# Reading a nanobody interface with Secreted in xylem 11

Target, Secreted in xylem 11 from Fusarium oxysporum: MADVSVSIGLLGLAHAEDWDSCHCMRYPDTQTANWCATNFACGDMGPGYTIKPGGDCSRLNGKSISGPDFFNVCRKHDSGNREADSCCTRWVDGVVVQSDGCFK

Starting binder, a nanobody (VHH): QVQLQESGGGLVQAGGSLRLSCAASGYTSSIDVTAWYRQAPGKEREFVAAIADTGYTDYADSVKGRFTISRDNAKNTVYLQMNSLKPEDTAVYYCAAATFDELTFSNYWGQGTQVTVSS

In silico complex, binder last:
Amino acid sequence: MADVSVSIGLLGLAHAEDWDSCHCMRYPDTQTANWCATNFACGDMGPGYTIKPGGDCSRLNGKSISGPDFFNVCRKHDSGNREADSCCTRWVDGVVVQSDGCFK
Amino acid sequence: QVQLQESGGGLVQAGGSLRLSCAASGYTSSIDVTAWYRQAPGKEREFVAAIADTGYTDYADSVKGRFTISRDNAKNTVYLQMNSLKPEDTAVYYCAAATFDELTFSNYWGQGTQVTVSS
Repeated sequence: MADVSVSIGLLGLAHAEDWDSCHCMRYPDTQTANWCATNFACGDMGPGYTIKPGGDCSRLNGKSISGPDFFNVCRKHDSGNREADSCCTRWVDGVVVQSDGCFK
Repeated sequence: QVQLQESGGGLVQAGGSLRLSCAASGYTSSIDVTAWYRQAPGKEREFVAAIADTGYTDYADSVKGRFTISRDNAKNTVYLQMNSLKPEDTAVYYCAAATFDELTFSNYWGQGTQVTVSS
């Protein structure tokens, strides 16, 4: 990992672009994944991503998932939701070590 | 690959009904989700309704209670029954499919069908 990507030194930069799985969120205040938006968003991410059991769009052989990019594709596929959002997680050895957007 | 063909659009008076059809062909067993989107002139495309291969459905808040999505697996066709139509439902309606085939996710879109609701 490059020094610029160290999260503590450059708060948010490396981790904003370094997620392992994401799903689209349904507003208002639901914690239920928006399965339709997530499937179409995953297709827009292109090759190297897949839907894993549980419904998340996850890297398979692709680049890590950019949080802002996935958020934007979620909004594209969930129009009419005033504050559509995305939930992204990062995993180490089968354990979630970071998340963003998963709780409102 | 998957091909989608919409039909059933047209002109209808407010309060009326239409049924749109989305006929799928090609490798239709790869379809995980079929959805309807719509786009009015000068506006962004918006979600209308979806049906999963499992049968689960979802709807935009603006159409809940008025629109019903369904599937006929024998015909590889998804329907959108639109009741109590309003002028604001006027748009080009697009059928879309999210597919998964050999570790590849792909999205496919139909060409669209025009729905016009007159007041």

The site centres on a helical stretch of the target from Trp35 to Asp44, with strand residues Arg26, Thr50 and Ile51 nearby. All three of the nanobody's CDR loops reach it, while framework residues meet target His77 and Ser79. Numbering is sequential along each chain and follows no antibody scheme.

All structures and binding effects here are computed, not measured. Each mutant carries substitutions in the binder and is compared with the parent sequence, the best design up to that point.

## Around target Trp35 and Phe40

Binder Ala50, in CDR2, rests against target Trp35 and Cys36. Statement: A50V would impair recognition of the target. True?

Prediction: True, recognition would be severely impaired. The mutant has no reliable modelled pose. A gap that suits a methyl group may be too tight for branched valine.

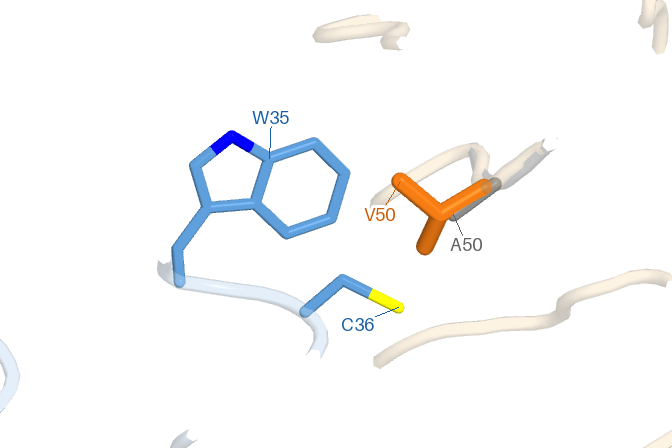
A50V is overlaid on the parent's pose, with the old side chain gray, the new one orange, and target Trp35 and Cys36 blue. Here and below, any dashes link polar atoms that lie close in one sampled model; the text goes by what most predictions agree on, which may be fewer bonds.

Binder Asp58, in CDR2, forms a salt bridge with target Arg26 and lies against Trp35. Does D58W leave the predicted affinity intact?

Prediction: No, affinity drops sharply. No clear binding arrangement emerges. Tryptophan removes the charge that pairs with Arg26 and adds bulk, and either could be responsible.

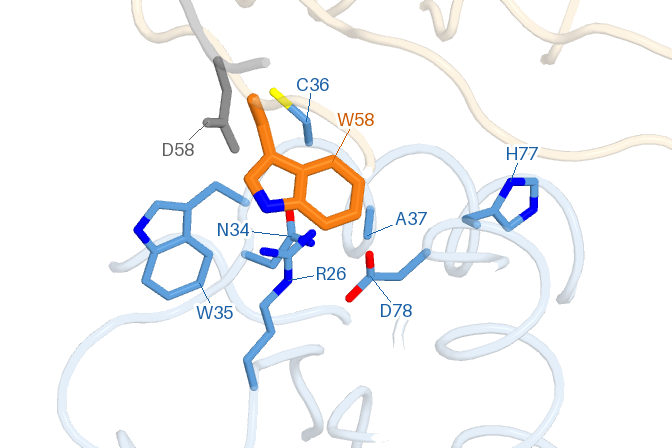
D58W is shown near target Arg26, Trp35 and His77.

Binder Asn107, in CDR3, hydrogen-bonds to target Asp44 and the Phe40 backbone while packing against Phe40 and Gly43. Is binding preserved in the N107Y mutant?

Prediction: No, it is greatly reduced, and the binder's placement is uncertain. Tyrosine probably cannot reproduce the hydrogen bonds of a compact amide so close to the helix.

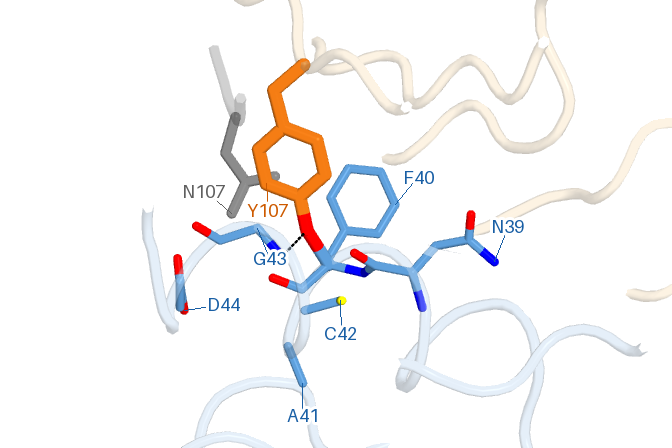
N107Y is shown beside target Phe40, Gly43 and Asp44.

Binder Val33, in CDR1, touches target Trp35, Cys36, Asn39 and Phe40, and binder Ala96, in CDR3, also meets Phe40. Statement: V33I with A96V would impair recognition. True?

Prediction: True, recognition would be impaired. There is no dependable pose to inspect. Both side chains grow and may crowd Phe40, but their effects cannot be separated.

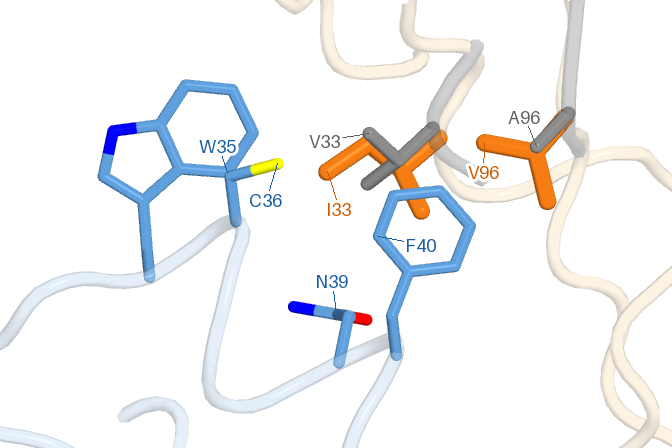
V33I and A96V are shown with target Trp35, Cys36, Asn39 and Phe40.

N107F replaces the binder amide that bonds to target Asp44 and the Phe40 backbone with a nonpolar ring. Does it leave the predicted affinity intact?

Prediction: No, affinity falls steeply, with no settled pose. Phenylalanine fares like tyrosine, which suggests that the trouble is the ring's bulk or the missing amide.

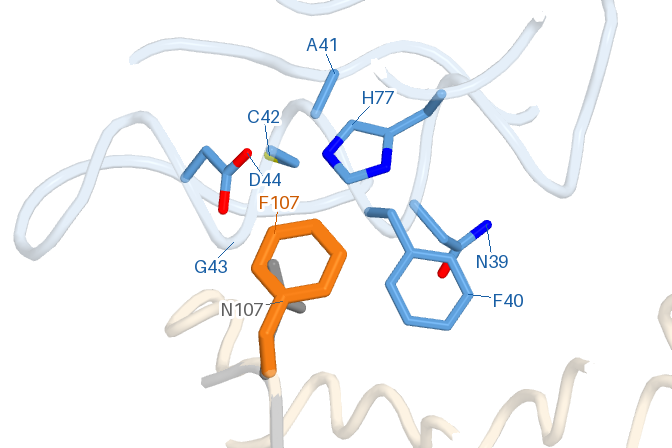
N107F is overlaid on the parent's pose near target Phe40, Gly43 and Asp44.

## The CDR loops across the site

Binder Asp32, in CDR1, grazes target Asn39. In CDR3, Leu103 meets target Leu60, and Phe105 covers target Gly43, Thr50 and Ile51. Is binding preserved with D32Y, L103D and F105Y?

Prediction: No, it is reduced. The new contacts are uncertain. Placing a charge beside nonpolar Leu60 is one plausible cost, though any of the substitutions could contribute.

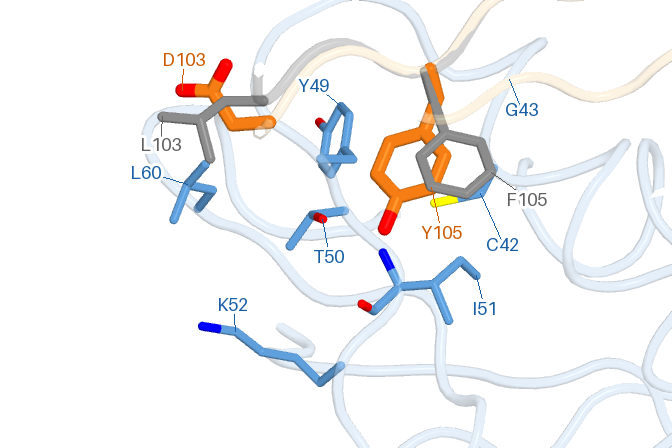
F105Y and L103D are overlaid on the parent's pose near target Thr50, Ile51 and Leu60.

In the binder's CDR2, Ile51 and Tyr56 only brush target Trp35, while Asp58 pairs with target Arg26. Statement: I51N, Y56K and D58R together would impair recognition. True?

Prediction: True, and by a wide margin. No convincing complex emerges. Arginine at position 58 would face another positive charge, so repulsion may be part of the explanation.

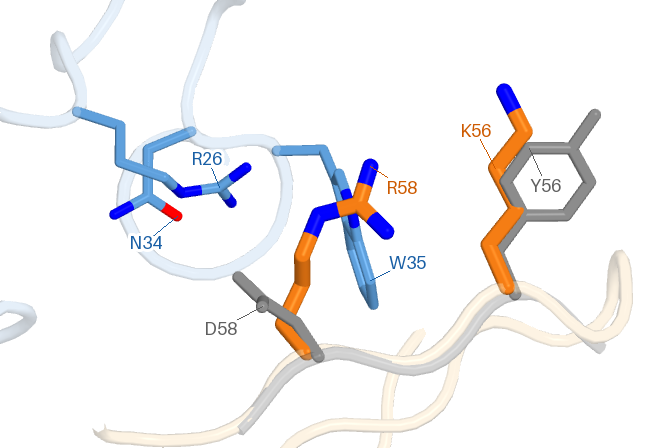
D58R and Y56K are overlaid on the parent's pose near target Arg26, Asn34 and Trp35.

Binder Ala35, in CDR1, sits against target Phe40, which binder Ala97, in CDR3, scarcely reaches. Do A35I and A97W leave the predicted affinity intact?

Prediction: No, affinity drops heavily. The binder cannot be placed reliably. The larger side chains may take up room needed by Phe40 or disturb the nanobody's own packing.

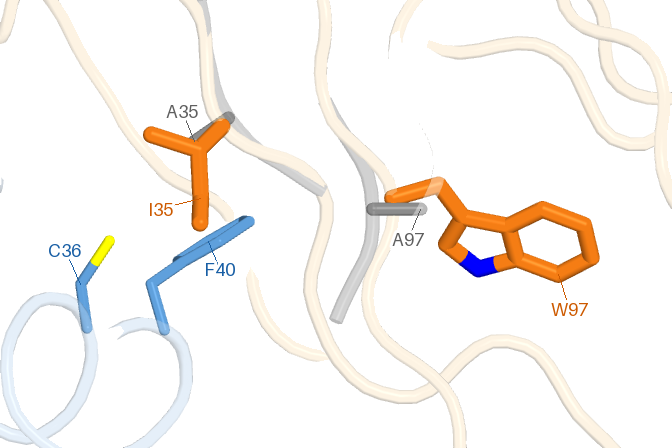
A35I and A97W are overlaid on the parent's pose beside target Cys36 and Phe40.

Binder Tyr56 lightly touches target Trp35, and binder Ala98, in CDR3, fits against target Asn39 and Phe40. Is binding preserved with Y56G and A98V?

Prediction: No, it is much reduced, and the pose is unresolved. Glycine could loosen CDR2, or valine could crowd the target helix.

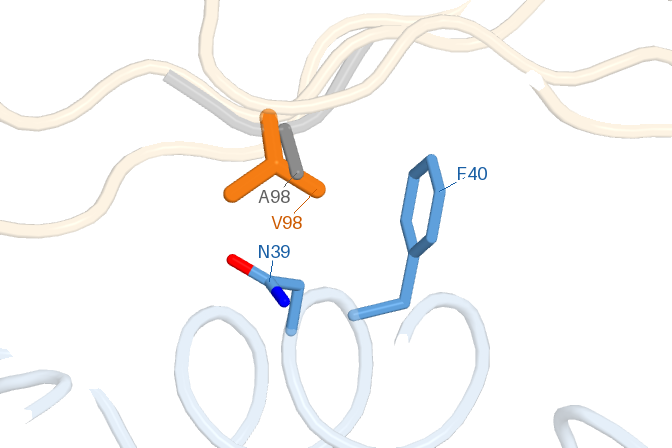
A98V is shown with target Asn39 and Phe40.

Binder Val33 lies against the target helix, while binder Tyr56 and CDR3's Phe100 skim target Trp35 and Thr50, respectively. Statement: V33F, Y56S and F100I together would impair recognition. True?

Prediction: True, recognition would suffer greatly. With every CDR altered and no trustworthy pose, the contacts do not explain the loss.

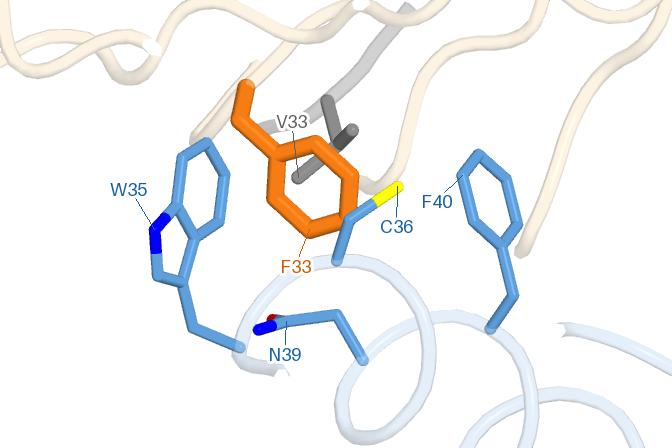
V33F is shown among target Trp35, Cys36, Asn39 and Phe40.

Binder Asp58 pairs with target Arg26, and binder Ala98 meets target Asn39 and Phe40. Does combining D58W with A98V leave the predicted affinity intact?

Prediction: No, affinity is far lower, and the arrangement is again uncertain. D58W alone causes a large predicted loss, so this mutant says little about valine at 98.

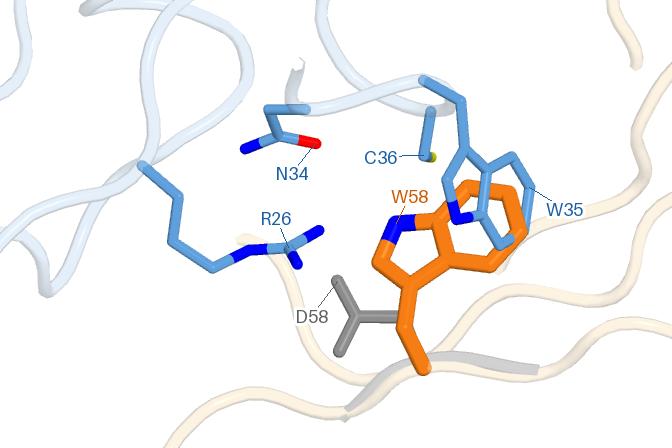
D58W is overlaid on the parent's pose near target Arg26 and Trp35.

## CDR1 and target Asn39

Binder Asp32 just reaches target Asn39, and binder Val33 contacts target Trp35, Cys36, Asn39 and Phe40. Glu102, in CDR3, has no steady partner on the target. Is binding preserved with D32N, V33W and E102A?

Prediction: Preserved and improved, and this mutant becomes the parent sequence. Asn32 hydrogen-bonds to target Asn39, Trp33 packs against target Trp35, Cys36 and Asn39, and Ala102 still makes no lasting contact. Binder Asp61 gains a hydrogen bond to target Tyr27, while binder Phe47 loses its packing on Cys36, and binder Ala50 and Ala52 lose theirs on Trp35. The broad indole and new hydrogen bonds may seat the binder somewhat differently, although no single substitution can take the credit.

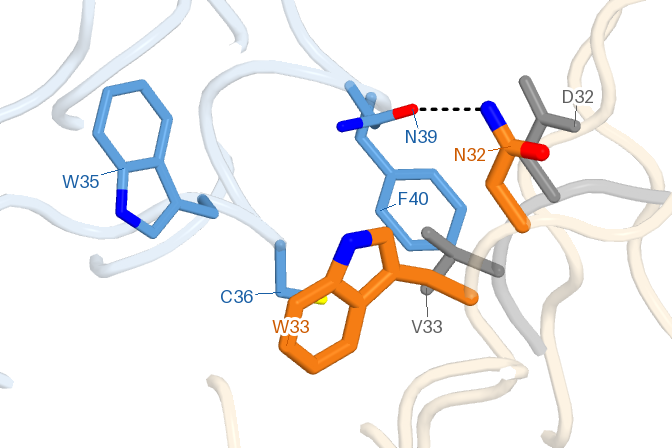
V33W and D32N are shown with target Trp35, Cys36, Asn39 and Phe40.

Binder Asn32 now bonds to target Asn39, Trp33 lies along the target helix, and Leu103 grazes target Tyr49. Statement: N32Y, W33V and L103P together would impair recognition. True?

Prediction: True, recognition would be strongly impaired. No pose is well defined. Losing both amide and indole probably weakens CDR1's hold, and proline may also distort CDR3.

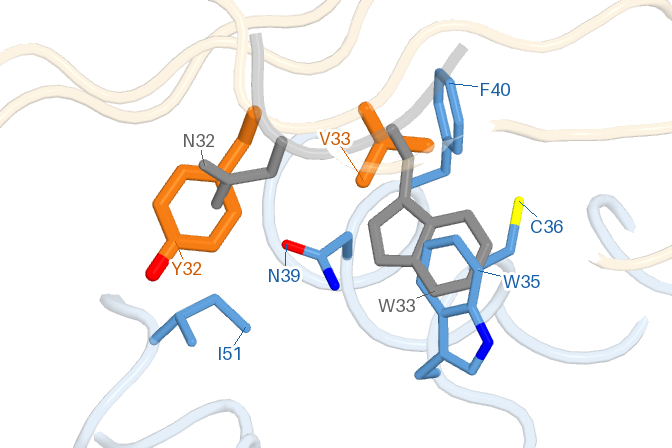
W33V and N32Y are shown near target Trp35, Cys36 and Asn39.

W33M changes only the binder tryptophan that covers target Trp35, Cys36 and Asn39. Does it leave the predicted affinity intact?

Prediction: No, affinity drops sharply. Met33 touches target Cys36, Asn39 and Phe40 but misses Trp35, and binder Asn32 loses its hydrogen bond. The rigid indole seems both to reach Trp35 and to help position its neighbour, which flexible methionine may be unable to do.

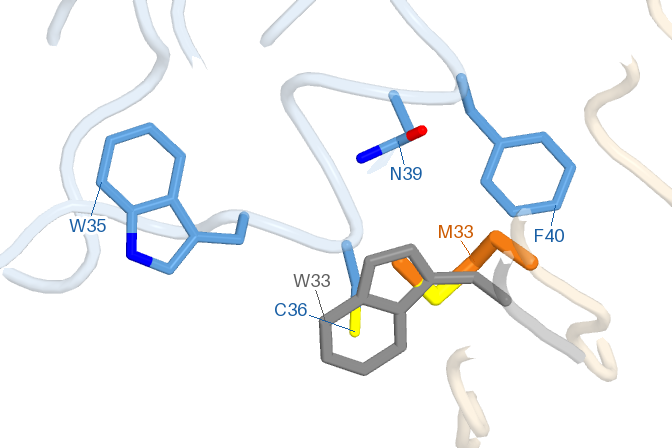
W33M is shown with target Trp35, Cys36, Asn39 and Phe40.

## From the target strand to Phe40

Binder Phe100 rests on target Thr50, in the strand running from Tyr49 to Ile51. Is binding preserved in the F100L mutant?

Prediction: Preserved and improved, so F100L joins the parent sequence. Leu100 only brushes target Thr50 and Ile51, and binder Phe105 no longer packs against Thr50. These contacts do not explain the gain, though a smaller side chain might let CDR3 settle more easily.

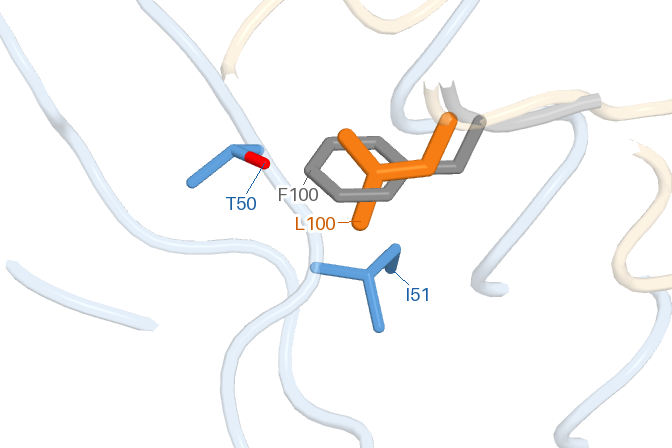
F100L is shown beside target Thr50 and Ile51.

Binder Trp33 covers target Trp35, Cys36 and Asn39; Ala98 meets target Asn39 and Phe40; and Phe105 touches target Asn39, Cys42, Gly43 and Ile51. Statement: W33M, A98M and F105I together would impair recognition. True?

Prediction: True, recognition would be impaired. Met33 again trades Trp35 for Phe40, Met98 keeps alanine's partners, and Ile105 trades Asn39 for target Thr50. New packing appears elsewhere, but hydrogen bonds from binder Asn32 to target Asn39 and binder Arg45 to target Ser79 disappear. Given its effect alone, W33M is a likely contributor.

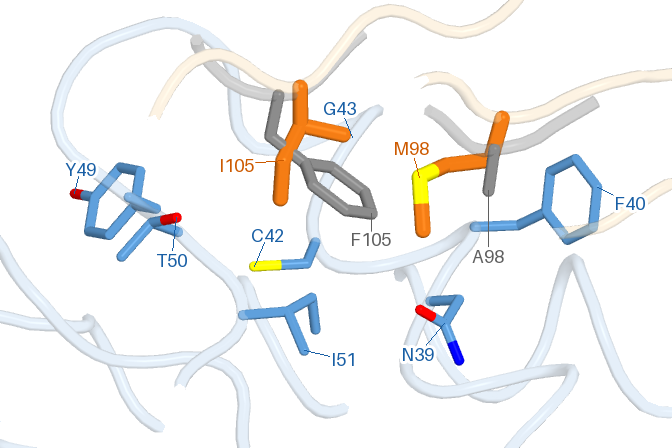
F105I and A98M are shown near target Asn39, Phe40, Cys42 and Thr50.

Binder Ala35 and Ala96 both present methyl groups to target Phe40. Do A35Q and A96K leave the predicted affinity intact?

Prediction: No, affinity falls steeply, and no reliable pose remains. Long polar or charged side chains probably suit this close, nonpolar contact poorly.

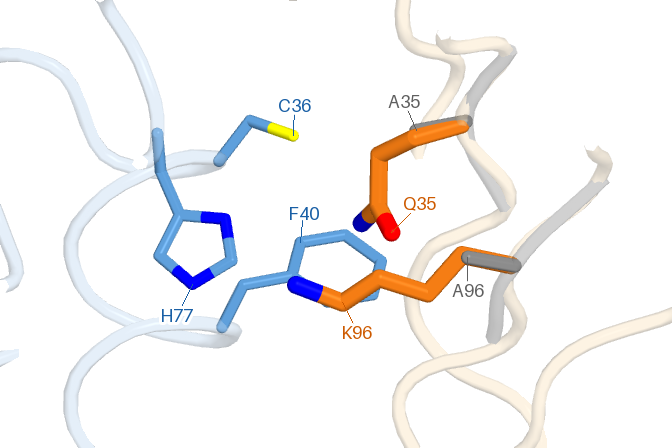
A35Q and A96K are overlaid on the parent's pose near target Cys36, Phe40 and His77.

Binder Ala97 makes slight contact with target Phe40, while binder Phe105 lies against target Asn39, Cys42, Gly43 and Ile51. Is binding preserved with A97V and F105A?

Prediction: Preserved and improved, and both substitutions enter the parent sequence. Val97 still only grazes Phe40. Ala105 packs against Cys42, and its backbone hydrogen-bonds to that of target Tyr49. Removing the ring plausibly lets CDR3 approach the strand, though valine may contribute too.

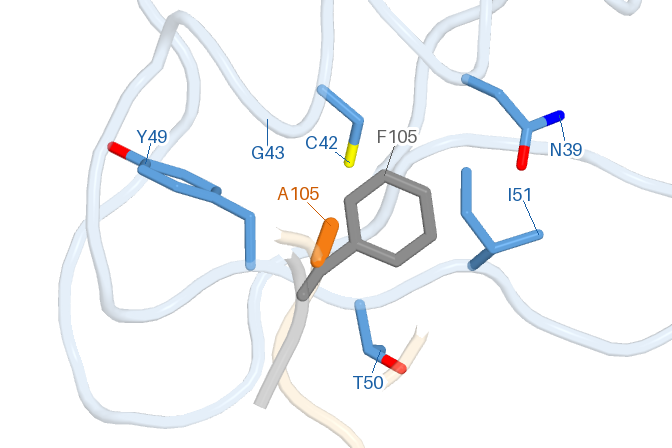
F105A is shown near target Cys42, Gly43, Tyr49 and Ile51.

Binder Ala35 touches target Phe40, Leu103 makes a backbone hydrogen bond with target Thr50, and Asn107 bonds to target Asp44 and the Phe40 backbone. Statement: A35K, L103V and N107S together would impair recognition. True?

Prediction: True, recognition would be greatly impaired. Lys35 touches target Cys36 and Phe40 and bonds to His77, which binder Trp109 now also contacts. Val103 keeps the backbone bond and meets target Leu60. However, Ser107 makes none of asparagine's hydrogen bonds, and binder Ala105 loses its bond to target Tyr49. These losses may outweigh the added contacts.

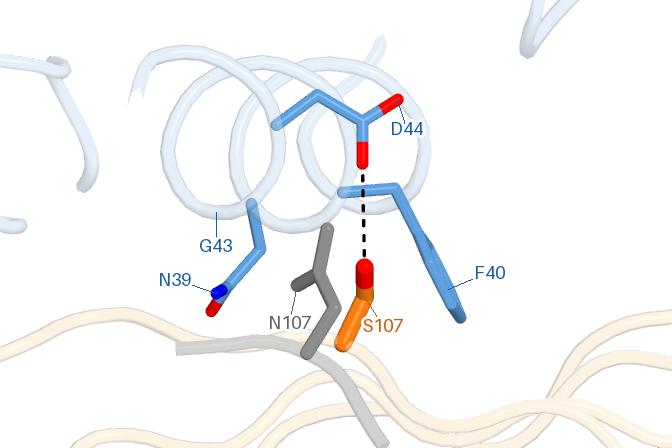
N107S is shown with target Asn39, Phe40, Gly43 and Asp44.

## The whole interface

The best design overall carries D32N, V33W, A97V, F100L, E102A and F105A. It is predicted to bind far better than the starting binder, and its interface is modelled with confidence.

Final sequence: QVQLQESGGGLVQAGGSLRLSCAASGYTSSINWTAWYRQAPGKEREFVAAIADTGYTDYADSVKGRFTISRDNAKNTVYLQMNSLKPEDTAVYYCAVATLDALTASNYWGQGTQVTVSS

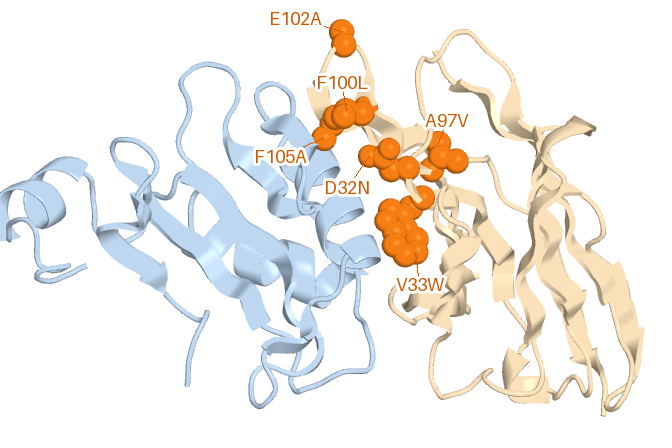
The final complex is shown with the target pale blue, the binder pale orange, and side chains that differ from the start as orange spheres.

Along the target helix, the predictions favor tryptophan at binder position 33, next to an Asn32 that bonds to target Asn39. They also favor Asp58 opposite target Arg26, and Asn107 for its hydrogen bonds to target Asp44 and the Phe40 backbone. Alanine suits position 50, beside target Cys36, and appears to suit 35, 96 and 98 around target Phe40, although those three change only alongside other substitutions.

Near the target strand, the predictions favor a leaner CDR3: leucine at 100 and, in combination with Val97, alanine at 105, with backbone hydrogen bonds to target Tyr49 and Thr50. They argue against aromatic rings at 107, loss or reversal of the charge at 58, methionine in place of Trp33, and larger side chains where the binder's alanines pack closely against the helix.